Researcher: The target is the SIR2 family NAD-dependent protein deacylase from Escherichia coli.

Target sequence: MSEYVELAYAAATSRLCLFTGTGFSKAVSNGEAPTWKELLKKVCSKVHNAKQLEDTLFPDDKPPALSLEEAAQILSLKLNIEGKSIYDEIVDIISPIQLGEDISNIKDFFQKRTFRVITTNYDKLAEYLTGDEEVQSITPGLPIPKYPSKVKIYHVHGSIDSPQNMIVTSEDYFRFINSDTYFSRKLSTMLHENTVAILGYSLSDTNLKAIINDGDAANLLI

Starting nanobody, numbered sequentially rather than by an antibody scheme: AVQLQASGGGFVQPGGSLRLSCAASGFTISVFGMGWFRQAPGKEREFVSAIEAYEDKTYYADSVKGRFTISRDNSKNTVYLQMNSLRAEDTATYYCAASIRDTVQDPSEVDYWGQGTQVTVSS

Computed backbone of the complex, before any changes:
């Protein structure tokens, strides 16, 4: 049985789950949504000695000494000294980002189908695609709505709706990994019980359009 | 977890030299103010030397200026204190210190303390 038939069947039976990363947000925002590295670089501009800090944490000409979450931890400490919050700065960077143009096919898919999205993104671009009436936005630490919706979007690293619950720094990741929360168990169950289409983290707008444009020819992308 | 491990202390005669090392893990020292403090028995912990975040600008307590040299090796994530022309009054436990600020010259500015290493100067 072809992968296209399996995806079409999953969508038709409300068993489709999409897994999306920053590539998705970048594609639907005409390139405005940042990658996680780009986001952290923008945060550096909010600290004194921004250039020296950025050059140290994100060197162009050699491997970085720190992981991105470790760099985020240092950024958080530096911001705190100045009375600022890394979570608030991320919200300020992400909140203005809007849907781009030429997204009618993906918007039509999100508005006419029943499925779930698992995303590591903090932005709400998937919700904007779906529209307010038919979407649930589910973020760790917030109540889970009990009413029906066509599309449920699970922000596994939190969202701008609850900045204090975003998973950004190495301390946040440590707490997240060691936590046996309802959200973690729900995610595991959902991945087990549904047909999961992994759109890939490097999907371009063109690739996403190709998947959506032919309703029955949805591709499994890695 | 952030850790600072100081080493290189020991017993030395007056006029001798020692080199203290402070190896850091869990963070990169180049973006923190790094320094050395010391505490003699019955005395308060006092500033010895500091090196600024990002740059190699250094500071010294008057009592050690010209005799001690602080340096760092970012590739080894390690800060050093070269102590020359040691005197009996340099006898103390020496502590490595890190601050989120660009420099650290007061104990109240220290965010992370290392374990002490004993330096004893006696004939």
């Amino acid at each position: 049985m072809s992968e296209y038939v399996e995806l079409a069947y999953a969508a038709a039976t409300s068993r489709l789950c999409l897994f999306t990363g920053t590539g998705f947000s970048k594609a639907v925002s005409n390139g405005e949504a940042p990658t996680w590295k780009e986001l952290l670089k923008k945060v550096c501009s909010k600290v004194h000695n921004a250039k020296q800090l950025e050059d140290t944490l994100f060197p162009d000409d050699k491997p970085p000494a720190l992981s991105l979450e470790e760099a985020a931890q240092i950024l958080s400490l530096k911001l705190n000294i100045e009375g600022k919050s890394i979570y608030d700065e991320i919200v300020d960077i992400i909140s203005p980002i809007q849907l781009g143009e030429d997204i009618s096919n993906i918007k039509d898919f999100f508005q006419k189908r029943t499925f779930r999205v698992i995303t590591t993104n903090y932005d709400k671009l998937a919700e904007y695609l779906t529209g307010d009436e038919e979407v649930q936005s589910i973020t760790p630490g917030l109540p889970i709505p009990k009413y029906p919706s066509k599309v449920k979007i699970y922000h596994v690293h939190g969202s701008i709706d609850s900045p204090q619950n975003m998973i950004v720094t190495s301390e946040d990741y440590f707490r997240f990994i060691n936590s046996d929360t309802y959200f973690s168990r729900k995610l595991s169950t959902m991945l087990h019980e549904n047909t999961v289409a992994i759109l890939g983290y490097s999907l371009s707008d063109t690739n996403l359009k190709a998947i959506i444009n032919d309703g029955d020819a949805a591709n499994l992308l890695i | 977890a952030v850790q600072l491990q100081a080493s290189g202390g020991g017993f030395v005669q007056p006029g001798g030299s020692l080199r203290l090392s402070c190896a850091a893990s869990g963070f990169t020292i180049s973006v923190f103010g790094m320094g050395w403090f010391r505490q003699a028995p019955g005395k308060e912990r006092e500033f010895v030397s500091a090196i600024e975040a990002y740059e190699d600008k250094t500071y010294y307590a008057d009592s050690v200026k010209g005799r001690f040299t602080i340096s760092r090796d970012n590739s080894k994530n390690t800060v050093y204190l070269q102590m020359n022309s040691l005197r009996a009054e340099d006898t103390a436990t020496y502590y490595c210190a890190a601050s989120i600020r660009d420099t650290v010259q007061d104990p109240s500015e220290v965010d992370y303390w290392g374990q002490g290493t004993q330096v004893t100067v006696s004939s």

Modeller: All structures and effects on binding described here are computed, not measured.

Researcher: What does S30T+V31F, in the nanobody's CDR1, do?

Modeller: Predicted affinity is essentially unchanged, so the starting design remains the parent. Position 30 only grazes target T56 with either side chain. Binder V31 rests against target L53, T56 and I74, and its backbone hydrogen-bonds to target K78. The larger F31 keeps all that and also reaches target L57 and L66, yet the wider contact brings this mutant no net gain.

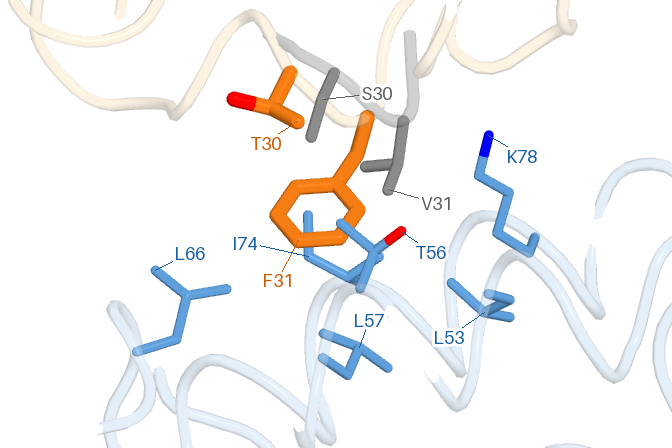
S30T+V31F, with old side chains in gray, new ones in orange, and target L53, T56, L57, L66, I74 and K78 in blue. Dashes in these pictures mark polar contacts in a single prediction; the text counts only contacts that most of the models share.

Researcher: And F27G+I29V, in the same loop?

Modeller: Predicted affinity increases, and this mutant becomes the parent. Neither original residue has a steady contact with the target. Afterwards, binder G27 brushes target L66 and I74, while V29 stays out of the interface. Trading a bulky ring for flexible glycine may let the loop settle differently, but the contacts explain little, and neither edit can be credited alone.

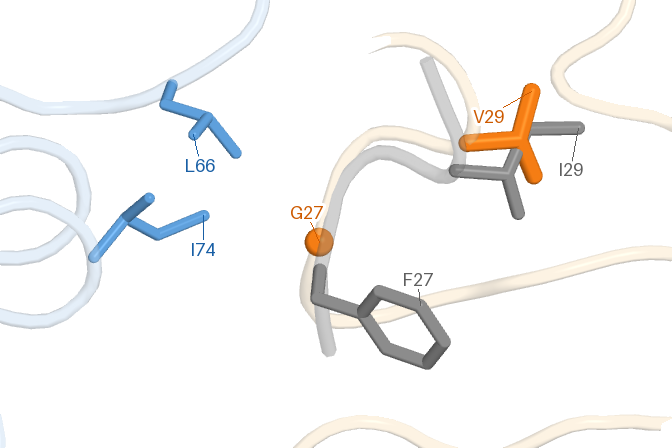
F27G+I29V, shown with target L66 and I74.

Researcher: What happens with R101S in CDR3?

Modeller: It is expected to hurt badly, and the parent stays. Binder R101 only skims target I81, yet with serine the nanobody has no reliable predicted placement. So light a contact does not explain so large a loss. The long arginine side chain may help support the loop's shape.

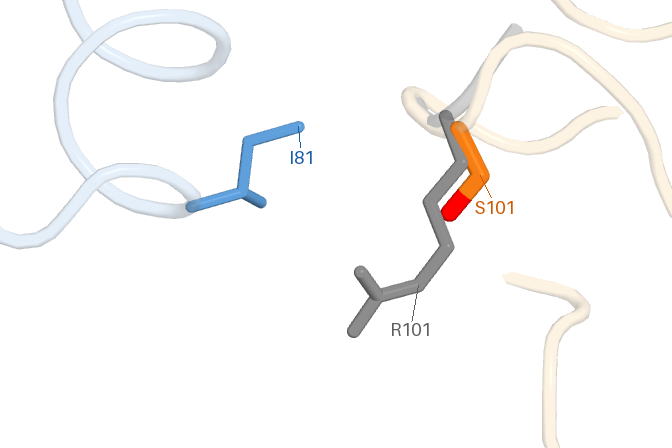
R101S, overlaid on the parent's pose beside target I81.

Researcher: How does E52N+Y54F in CDR2 compare?

Modeller: Predicted affinity decreases sharply, so the pair is dropped. Binder E52 has no stable target contact, while Y54 lies against target N49, Q52 and L53 and hydrogen-bonds to K78. The mutant gives up both a negative charge and a hydroxyl, and its position on the target becomes uncertain. Either edit, or their combination, could be responsible.

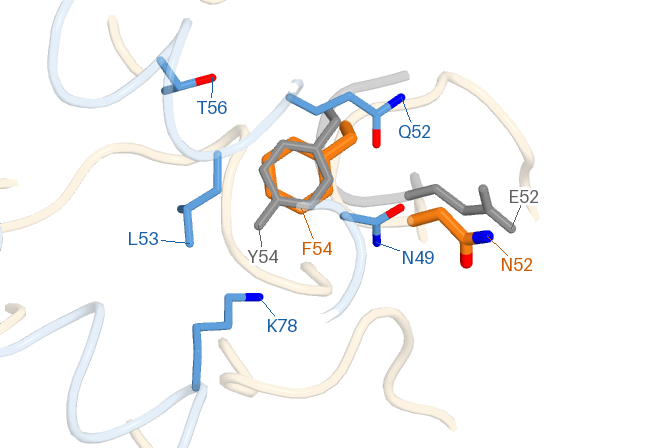
E52N+Y54F, with target N49, Q52, L53, T56 and K78.

Researcher: What about Y54V+I100W, spanning CDR2 and CDR3?

Modeller: That pair is expected to hurt greatly and is not kept. In the parent, binder I100 nestles against L77, K78 and I81 on a target helix, with a backbone hydrogen bond to K78. Tryptophan may be too bulky there, and valine may be too short to replace the ring at 54. With no dependable model of the mutant complex, both remain guesses.

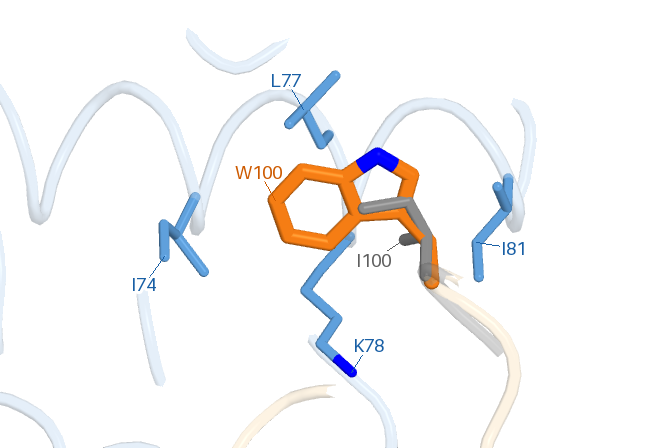
I100W, superimposed on the parent's pose with target I74, L77, K78 and I81.

Researcher: And Y54K alone?

Modeller: There is a large decrease in predicted affinity, and the parent is retained. The ring that covers target N49, Q52 and L53 is gone, and no convincing bound arrangement emerges. This single edit shows that position 54 matters to the prediction. Flexible lysine plausibly replaces a flat ring poorly, and its positive charge may be unwelcome near target K78.

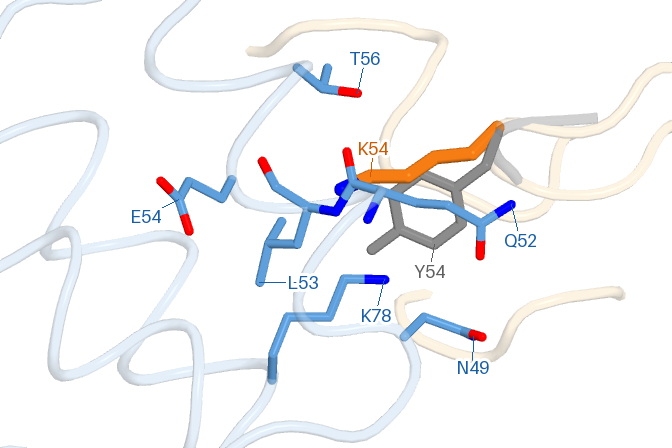
Y54K, laid over the parent's pose among target N49, Q52, L53, E54, T56 and K78.

Researcher: Back in CDR1, what does F32M do?

Modeller: It is expected to hurt severely, so F32 stays. In this parent the ring makes only glancing contact with target I74, but the methionine mutant cannot be placed with confidence. That contact hardly accounts for the effect. Perhaps the rigid ring braces the nanobody's loops in a way that a flexible hydrophobic chain cannot.

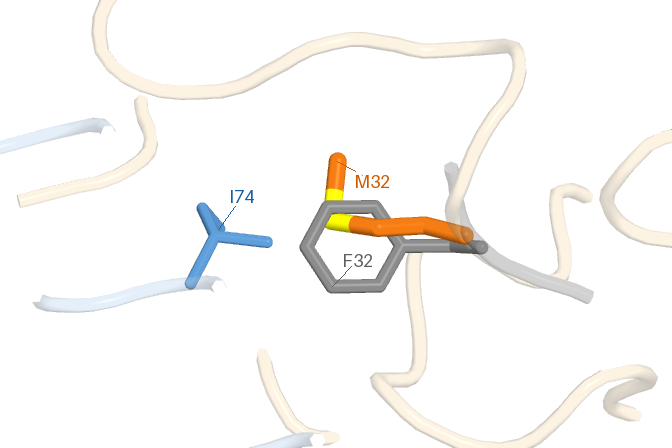
F32M, shown with target I74.

Researcher: How does Y54F+I100L fare?

Modeller: Predicted affinity decreases steeply, and the parent is unchanged. Both edits look conservative, yet no trustworthy pose remains. Leucine branches farther from the backbone than isoleucine, which could spoil the fit against target L77, K78 and I81. Phenylalanine, meanwhile, cannot make tyrosine's hydrogen bond to target K78. This mutant does not separate the two effects.

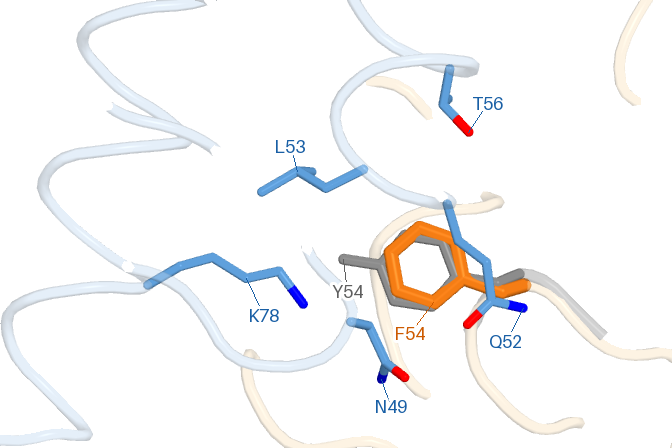
Y54F, with target N49, Q52, L53, T56 and K78.

Researcher: What about T28P in CDR1?

Modeller: This edit is expected to help, and it joins F27G+I29V in the parent. Binder T28 only brushes target T56 and L66, whereas P28 sits against T56. Elsewhere, binder D102 gains a hydrogen bond to target H48, and binder V31 loses its packing against target I74. Proline offers a compact nonpolar ring and restricts the backbone, so it may hold CDR1 in a shape suited to this surface.

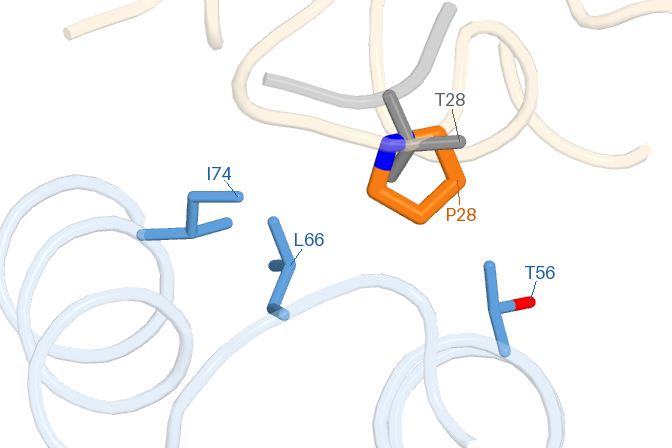
T28P, with target T56, L66 and I74.

Researcher: On that parent, what does G27Y+Y54K do?

Modeller: Predicted affinity decreases by a wide margin, so neither edit is carried forward. Binder Y27 presses against target L66 and I74, which glycine only skims. Binder K54 keeps contact with target N49 and Q52 and adds a backbone hydrogen bond to Q52, but loses L53. Since Y54K is also unfavorable alone, lysine is the likelier cause, though the effect of Y27 is unresolved.

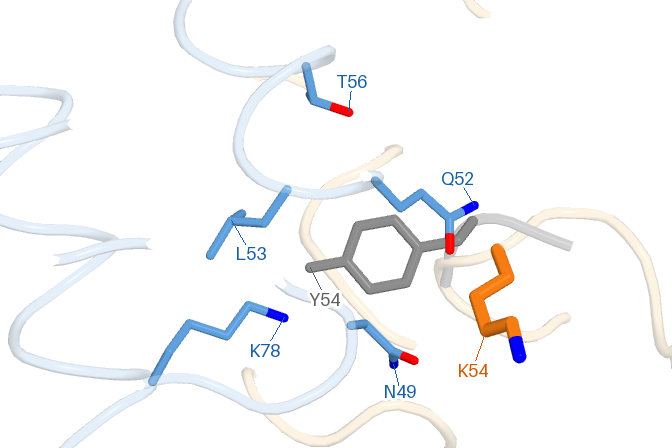
Y54K, with target N49, Q52, L53, T56 and K78.

Researcher: And R101I in CDR3?

Modeller: It is expected to hurt, and R101 stays. Isoleucine grazes target I81 much as arginine does, so the visible changes lie elsewhere. Binder Y54 loses its packing with target L53, and binder D102 exchanges its hydrogen bond to target H48 for a salt bridge with K78. Taken with R101S, this suggests that arginine helps position other interface residues in a way neither replacement matches.

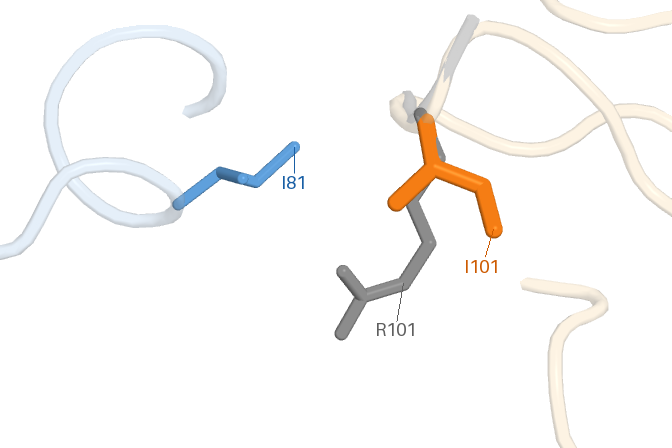
R101I, beside target I81.

Researcher: What happens with V31L+Y54F, across CDR1 and CDR2?

Modeller: Predicted affinity increases, making this the new parent. Binder L31 keeps valine's contact with target T56 and the backbone hydrogen bond to K78, while its longer side chain reaches hydrophobic L57 and I74. Binder F54 retains target N49, Q52 and L53 and adds T56. Binder P28 and F32 also gain packing, against target A65 and I74 respectively.

Y54 already lacks its hydrogen bond to target K78 in the preceding parent, so removing the hydroxyl may cost little here. The earlier mutants containing Y54F have different partner edits and a different parent, and the gain here belongs to the pair.

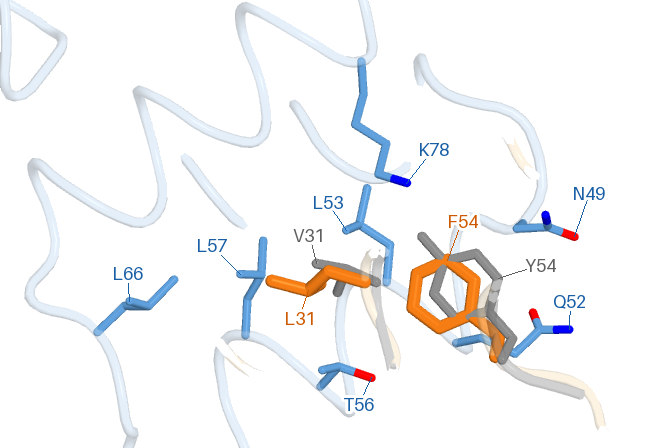
V31L+Y54F, with target N49, Q52, L53, T56, L57, L66 and K78.

Researcher: How about G26R+P28Y in CDR1?

Modeller: The pair is expected to hurt, so the parent stands. Binder G26 lightly touches target L66, whereas R26 forms a salt bridge with target E70. Binder Y28 keeps proline's contacts with target T56, A65 and L66 and adds a hydrogen bond to the A65 backbone. These added contacts do not explain the loss. Glycine and proline both have unusual backbone preferences, and replacing them may disturb the loop.

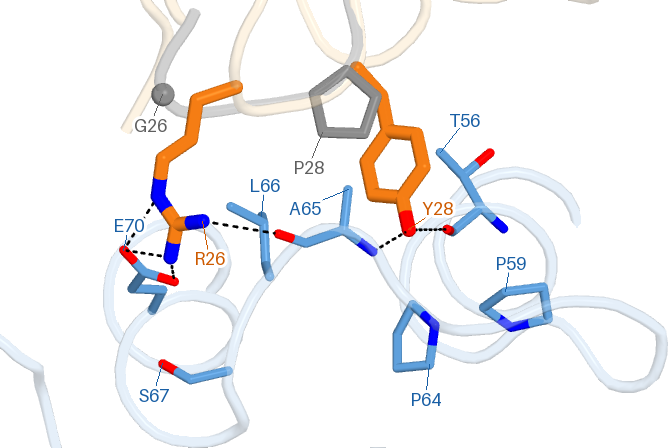
G26R+P28Y, with target residues including T56, A65, L66 and E70.

Researcher: What does I100T do in CDR3?

Modeller: Predicted affinity decreases strongly, and I100 is kept. Threonine preserves the backbone hydrogen bond to target K78 and the contact with L77, but no longer packs against K78 or I81. Binder L31 also loses target I74. Threonine branches like isoleucine but is smaller and polar, so this stretch of helix appears to need more hydrophobic coverage than it offers.

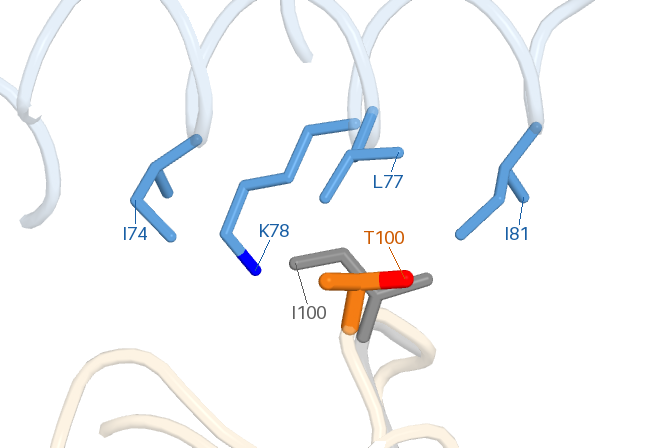
I100T, with target I74, L77, K78 and I81.

Researcher: And F54N+R101Y, in CDR2 and CDR3?

Modeller: Together they are expected to hurt a great deal, and the parent stays. Binder F54 covers target N49, Q52, L53 and T56, and R101 now rests against target I81, but the mutant has no well-defined placement. Small, polar asparagine probably cannot stand in for the ring, and other replacements of R101 are also unfavorable, so both edits may contribute.

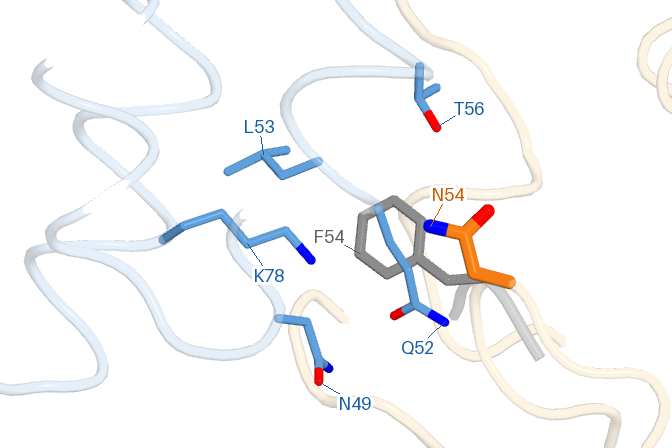
F54N, with target N49, Q52, L53, T56 and K78.

Researcher: Which design ranks best overall?

Modeller: The one carrying F27G+T28P+I29V+V31L+Y54F. Its predicted affinity is far higher than the starting design's, and its interface is modelled with confidence.

Its sequence: AVQLQASGGGFVQPGGSLRLSCAASGGPVSLFGMGWFRQAPGKEREFVSAIEAFEDKTYYADSVKGRFTISRDNSKNTVYLQMNSLRAEDTATYYCAASIRDTVQDPSEVDYWGQGTQVTVSS

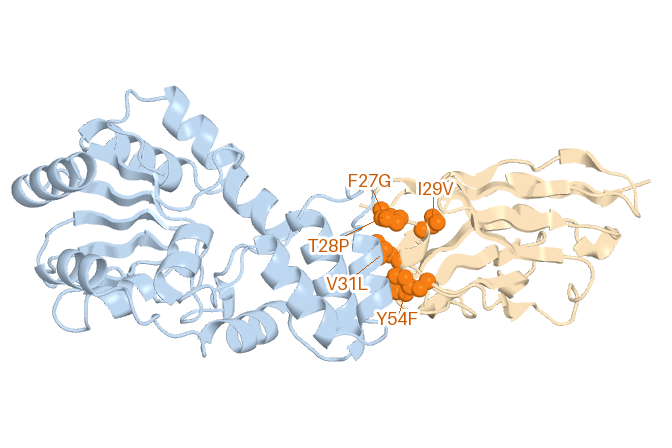
The whole final complex, with the target in pale blue, the binder in pale orange and side chains that differ from the start as orange spheres.

Researcher: What does this target want from a binder?

Modeller: The predictions favor well-fitted hydrophobic side chains against the target's helices. Binder position 100 does best with isoleucine against target L77, K78 and I81, and position 54 with an aromatic ring over target N49, Q52, L53 and T56. In CDR1, they favor P28 against target T56, A65 and L66, and F32 against target I74. Binder L31, paired with F54, covers target T56, L57 and I74, while binder G27 and V29 are favored together despite little contact.

Polar contacts complete the modelled interface: the backbones of binder residues 31 and 100 hydrogen-bond to target K78, and binder D102 to target H48 and N49. The predictions argue against lysine at 54, threonine at 100, methionine at 32 and the tested replacements of R101. They also caution against judging by contacts alone, since a mutant can gain contacts without gaining predicted affinity, and a residue that scarcely meets the target can be costly to replace.